# A nanobody against a melon MuDRA-like transposase

A glutamate projects from a helix of the MuDRA-like transposase of Cucumis melo var. makuwa, and the starting nanobody meets it with both side-chain and backbone hydrogen bonds. The site extends from this acidic helix across a loop to the neighbouring strands. All the structures and binding outcomes here come from computation, and none has been measured.

Target sequence: MAHVRMLVRYGGAWDDGRRKYEGGVLKGIVVPKEITHKDLQYELYDLAEVDPTKFDIKIRCIYEIKGEKEAPPFELSNDHDLKFYILSENPLEVPLYYHLSLQATEA

Starting nanobody: QVQLQQSGGGLVQAGGSLRLSCAASGRTDSIRMTGWFRQAPGKEREFVGGIYWSSGATTYADSVRGRFTISRDDAKATVYLQMNSLKPEDTAVYYCATKKSALAIFSPEDFDIWGQGTQVTVSS

Predicted structure:
Amino acid sequence: MAHVRMLVRYGGAWDDGRRKYEGGVLKGIVVPKEITHKDLQYELYDLAEVDPTKFDIKIRCIYEIKGEKEAPPFELSNDHDLKFYILSENPLEVPLYYHLSLQATEA
Amino acid sequence: QVQLQQSGGGLVQAGGSLRLSCAASGRTDSIRMTGWFRQAPGKEREFVGGIYWSSGATTYADSVRGRFTISRDDAKATVYLQMNSLKPEDTAVYYCATKKSALAIFSPEDFDIWGQGTQVTVSS
Repeated sequence: MAHVRMLVRYGGAWDDGRRKYEGGVLKGIVVPKEITHKDLQYELYDLAEVDPTKFDIKIRCIYEIKGEKEAPPFELSNDHDLKFYILSENPLEVPLYYHLSLQATEA
Repeated sequence: QVQLQQSGGGLVQAGGSLRLSCAASGRTDSIRMTGWFRQAPGKEREFVGGIYWSSGATTYADSVRGRFTISRDDAKATVYLQMNSLKPEDTAVYYCATKKSALAIFSPEDFDIWGQGTQVTVSS
């Protein structure tokens, strides 16, 4: 009740039509329902074994939207987006996909 | 590095109350959660409850839910364990510990830095 299970995917790629996510890693995590976006980012960096001071992260999911055959990705950019995701009826049926990219100002 | 200093504890009669403190110092910006553990003689260290630093959310072991309350004073980087309606079976050494992860895993092995321990004795 106080915690939520999430499926997270990283290190793969979408095909051209976004029909299929290929490759990469799939992990399950358990976190408090009140987890902040910042704390979630740190967990995702940890899973991928990358330095958060050197990489940027983008977190996305795909919600099913009635009447739309190919819903666009929803980016989780802040605490509100994350809370919206956590309050959804079936988080385990809506995996989080995240992408790590090297920061432009690398020293 | 993070250092944890505990205070409080002591001897109390059943039904009484005690408040434990766990003051963090050093590089506290990496702390994600403070947990409270207890260890009775001849037993393993067991999770009592904890508080997530960013959200303030708390979680408790079933044996203490409703009797113990965990809170945090952000300005002092201090976490408190308020123990009410104490029972003889609550007698133990109580430890606070911190970890850098917000994952809901509460084994002692998942916590990085530990306080020195505080004896709590509840007499009948």

Numbering runs sequentially along each chain, with no antibody scheme. The glutamate is target E43, which is contacted by S101, A102 and L103 of the binder's CDR3. Next along, binder A104 pairs its backbone with the strand at target V30. CDR2 lies against target H3 and the stretch from P32 to D39, while CDR1 reaches the helix. Each mutant is compared with the reference, the best design so far.

## S101E and L103W

With S101E and L103W in CDR3, the modelled interaction gets much weaker. In the reference, S101 hydrogen-bonds to target E43, and L103 rests against target I29 and E43. The mutant has no reliable pose. A carboxylate facing E43 and an oversized indole are both plausible causes.

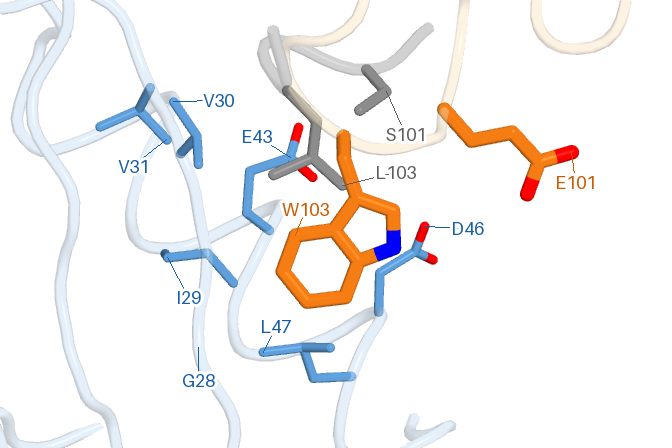
L103W and S101E are overlaid on the reference pose, with old side chains gray, new ones orange and target residues, including I29 and E43, blue. These views use one predicted model apiece and draw its polar contacts as dashes; the discussion ignores those that don't recur across predictions.

## R32Q and S55Y

Combining R32Q in CDR1 with S55Y in CDR2 greatly weakens the modelled interaction. R32 forms a salt bridge with target D39 and leans on Y42, while S55 lies against target E34. Glutamine cannot supply that charge and tyrosine needs more room, but without a dependable pose their effects cannot be separated.

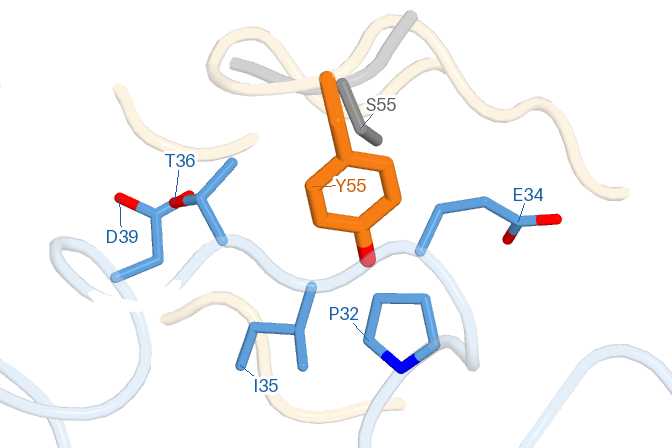
S55Y is placed on the reference pose near target P32, E34 and T36.

## S101E and L103G

S101E paired with L103G leaves the modelled interaction far weaker. No convincing pose emerges. Glycine removes the side chain that covers target I29 and E43 and may loosen the loop, although the glutamate replacing the hydrogen-bonding serine could be enough by itself.

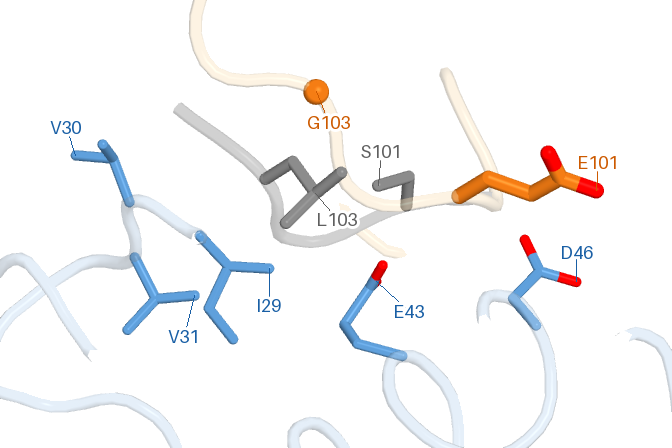
L103G and S101E are superimposed on the reference pose beside target I29, V31 and E43.

## L103F

On its own, L103F makes the modelled interaction much weaker. Leucine's contacts with target I29 and E43 give way to an uncertain placement of the whole binder. Phenylalanine is also hydrophobic, so this spot between strand and helix probably selects for shape, suiting a branched chain better than a rigid ring.

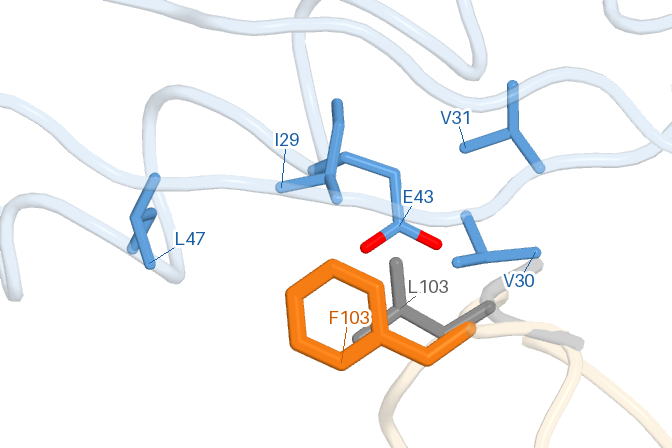
L103F is shown with target I29, V31, E43 and L47.

## Y52W and K100R

The modelled interaction gets stronger with Y52W in CDR2 and K100R in CDR3. Tryptophan gives up the tyrosine's hydrogen bond to target H3 but stays against P32. Arginine, like the lysine before it, only grazes target E43.

Elsewhere, binder S54 switches its hydrogen bond from target D39 to T36, A102 gains contact with target D39, and A104 with target V31. Aromatic faces stack well on proline, and the broader indole may reseat the loops, but neither substitution is tested alone. Both pass into the new reference.

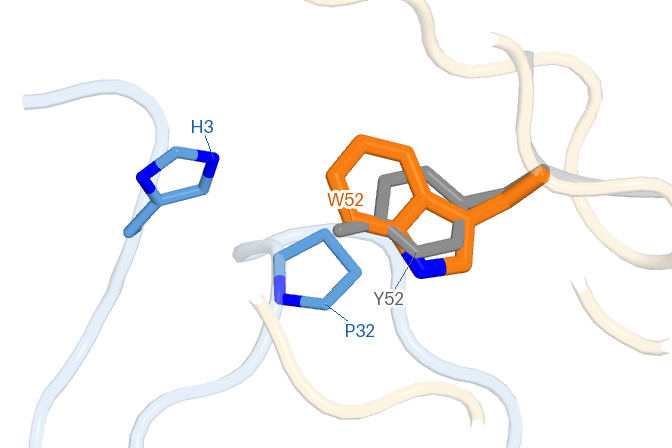
Y52W appears alongside target H3 and P32.

## S54G and I105Y

Together, S54G in CDR2 and I105Y in CDR3 strengthen the modelled interaction. Glycine loses the hydrogen bond to target T36 and merely brushes T36 and D39. Where I105 has no lasting contact, however, tyrosine lies against target V30 and hydrogen-bonds to its backbone. A ring with a hydroxyl suits a strand offering both nonpolar surface and polar backbone, which may explain the gain. Both substitutions are carried forward.

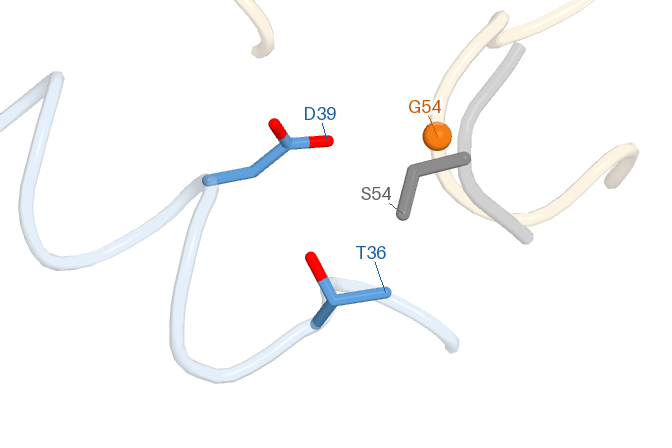
S54G is drawn with target T36 and D39.

## G54L and L103Y

A large drop in modelled interaction strength follows G54L and L103Y. The mutant cannot be placed with confidence. Leucine may crowd target T36 and D39, which glycine only skims, and tyrosine puts a ring where L103 meets target I29 and E43. The earlier L103F result makes that ring a likely contributor.

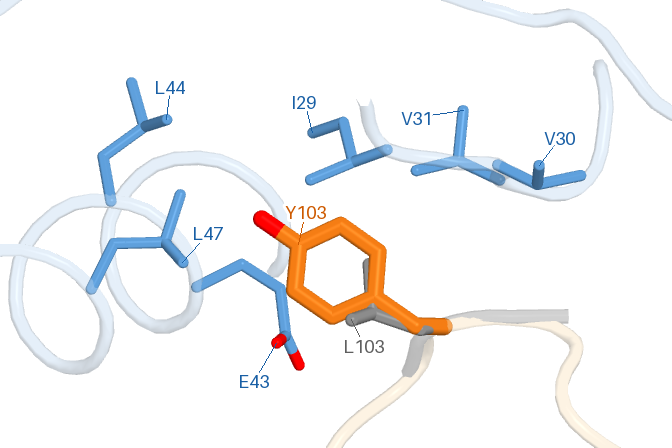
L103Y is laid onto the reference pose among target I29, V31, E43 and L47.

## A104V

A104V in CDR3 weakens the modelled interaction. Valine keeps alanine's contacts with target H3, V30 and V31, preserves the backbone hydrogen bond to V30, and adds P32. Its neighbours fare less well: binder A102 leaves target D39, and Y105 loses both its packing and its hydrogen bond at target V30. Branching so close to the backbone may push the loop out of position.

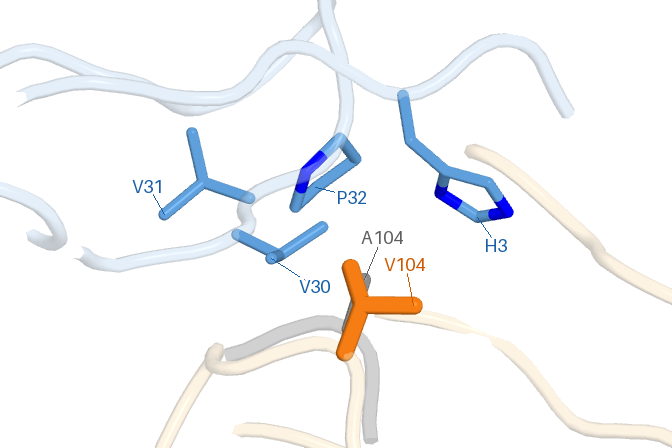
A104V is seen with target H3, V30, V31 and P32.

## S101D

With S101D alone, the modelled interaction becomes far weaker. Serine's hydroxyl can donate a hydrogen bond to target E43, whereas a charged aspartate cannot, and no trustworthy pose remains. Losing the donor, compounded by repulsion between carboxylates, is the likely cause and also fits both S101E mutants.

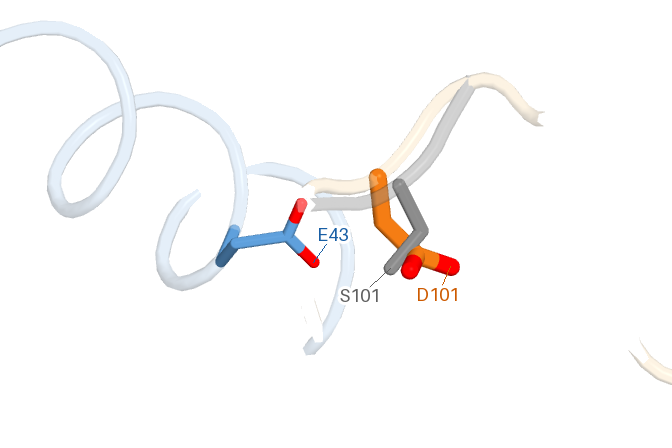
S101D is overlaid on the reference pose next to target E43.

## A57Y and S101A

The mutant carrying A57Y in CDR2 and S101A in CDR3 has a much weaker modelled interaction. Its pose is unresolved. S101A removes the hydroxyl that bonds to target E43 without adding charge, while A57Y puts a large ring where a methyl group meets target E34. Either could be responsible.

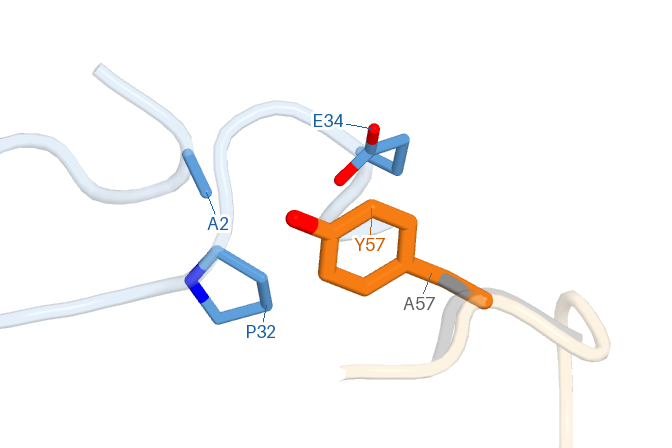
A57Y is set on the reference pose with target A2, P32 and E34.

## F106L

F106L in CDR3 leaves the modelled interaction about the same. Phenylalanine rests on target H3 and leucine hardly reaches it, so this contact appears to contribute little. The reference keeps F106.

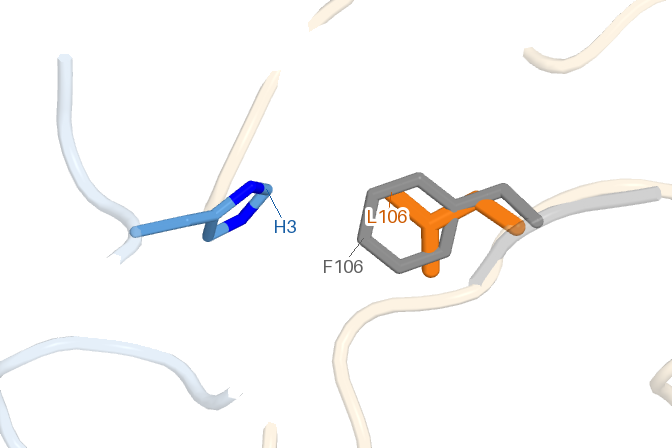
F106L is shown beside target H3.

## G54S

The reversion G54S makes no appreciable difference to the modelled interaction. Serine recovers its hydrogen bond to target T36, perhaps merely in exchange for one to water. Since glycine and serine perform alike, the earlier gain from S54G and I105Y can be assigned to the tyrosine. G54 stays in the reference.

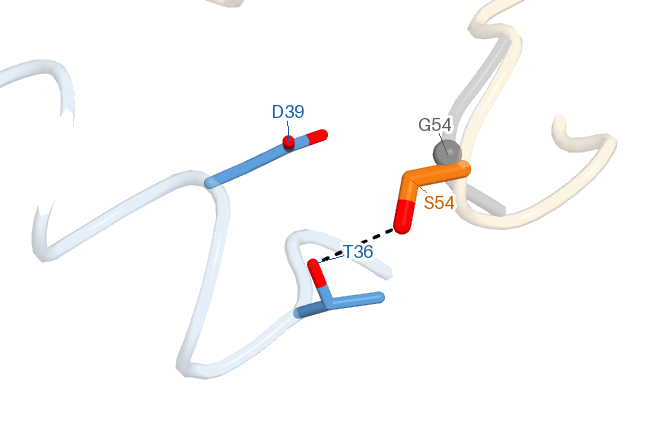
G54S appears with target T36 and D39.

## Y105S

Y105S sharply weakens the modelled interaction. Tyrosine's packing against target V30 and its bond to that backbone both vanish, and serine finds no stable partner. A hydroxyl alone seems insufficient without the ring to provide reach and surface.

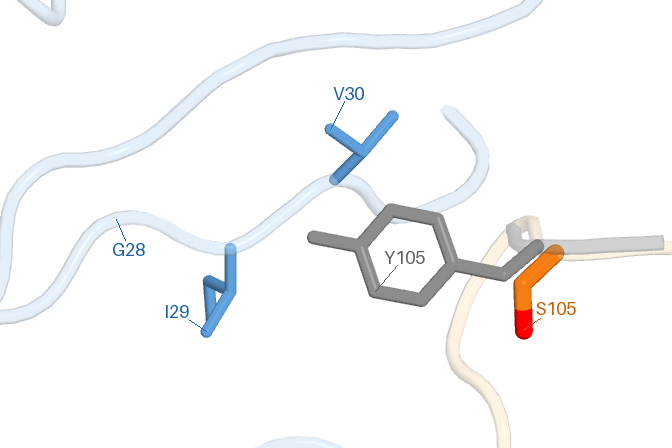
Y105S is drawn near target G28, I29 and V30.

## A57N and Y105W

When A57N accompanies Y105W, the modelled interaction gets much weaker. There is no secure pose to interpret. Asparagine adds bulk and polarity where alanine meets target E34, and tryptophan changes the ring shape and donor position at target V30. The pair does not show whether tryptophan alone would be tolerated.

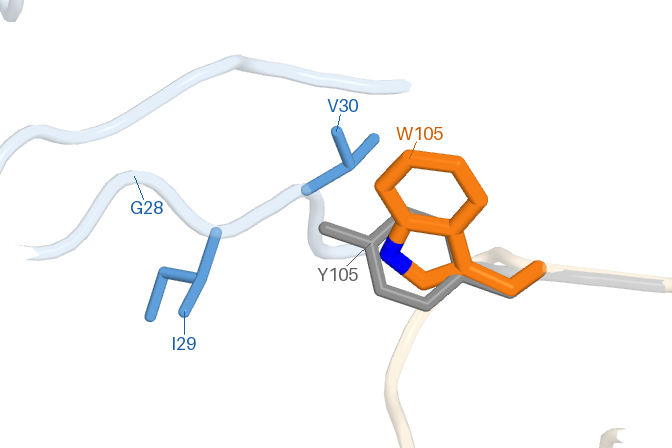
Y105W is superimposed on the reference pose by target G28, I29 and V30.

## A104Y

A104Y yields a stronger modelled interaction. Tyrosine retains the contacts with target H3, V30 and V31 and the backbone hydrogen bond to V30, and extends to A2 and P32. Binder Y105 loses its hydrogen bond but still lies against target V30, suggesting that its packing may matter more.

The contrast with valine argues against a simple size limit. Tyrosine is unbranched at its beta carbon, and may carry its bulk out over the target with less disturbance to its neighbours. This mutant becomes the reference.

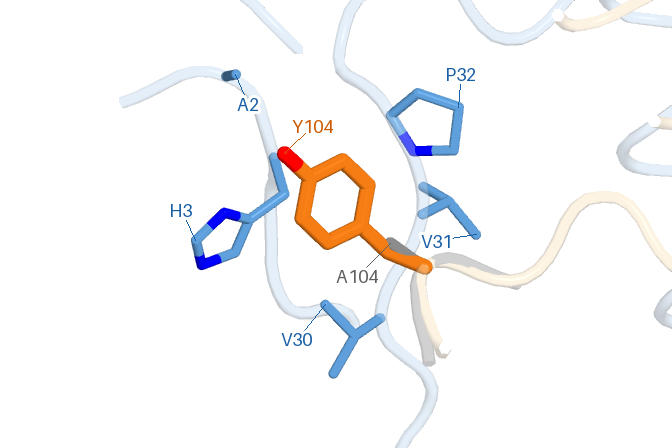
A104Y is shown among target A2, H3, V30, V31 and P32.

## A57I and R100N

The modelled interaction falls steeply with A57I and R100N. The binder's placement becomes uncertain. Isoleucine may be too bulky for alanine's spot against target E34. R100 makes only glancing contact with target E43, but its positive charge could still help near the acidic helix.

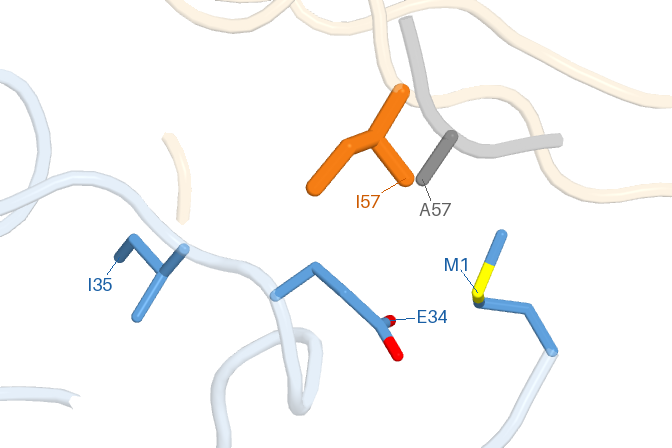
A57I is seen with target M1, E34 and I35.

## A57Y and L103N

A57Y with L103N gives a far weaker modelled interaction. No reliable pose is found. Tyrosine may crowd target E34, while asparagine, although close to leucine in size, brings a polar amide against target I29. Their separate effects are unknown, and the reference is unchanged.

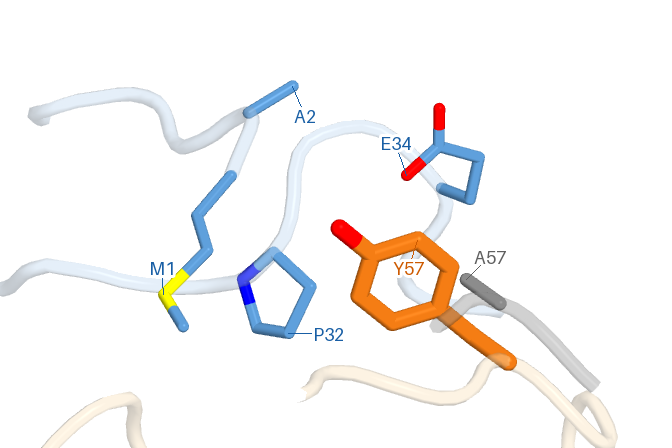
A57Y is drawn with target M1, A2, P32 and E34.

## The final design and what the target favors

The best design is the reference established by A104Y, which also carries Y52W, S54G, K100R and I105Y. Its modelled interaction is much stronger than that of the starting nanobody, and its interface is predicted with confidence.

Final nanobody: QVQLQQSGGGLVQAGGSLRLSCAASGRTDSIRMTGWFRQAPGKEREFVGGIWWGSGATTYADSVRGRFTISRDDAKATVYLQMNSLKPEDTAVYYCATKRSALYYFSPEDFDIWGQGTQVTVSS

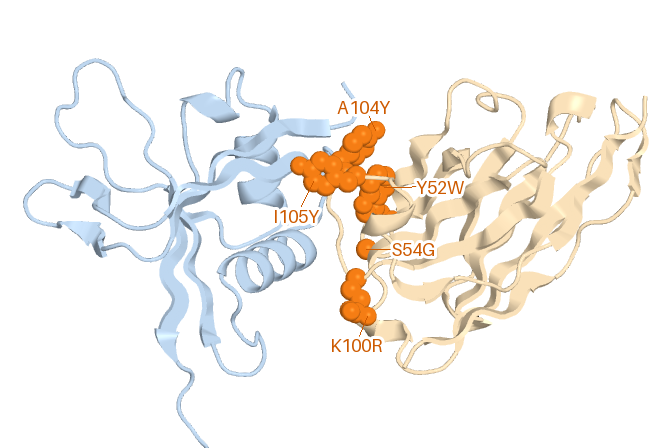
The whole final complex shows the target in pale blue and the binder in pale orange, with side chains that differ from the start as orange spheres.

The predictions favor a CDR3 that spans the target's helix and strand. On the helix side, that means a small neutral donor, S101, facing target E43, and an aliphatic L103 against target I29. An acid at 101 or a phenyl ring at 103 is enough to undo the predicted pose. On the strand side, they favor tyrosines at 104 and 105, with the first pairing its backbone with target V30 and the second packing against that residue. Valine at 104 and serine at 105 are best avoided.

Around this core, the favored design keeps R32 paired with target D39, W52 on target P32 and R100 near the helix, though none is tested in isolation. Binder position 54 accepts glycine or serine, and 106 accepts phenylalanine or leucine. Alanine is the cautious choice at 57, against target E34: every larger residue tried there comes with much weaker predicted binding, but always alongside a second substitution.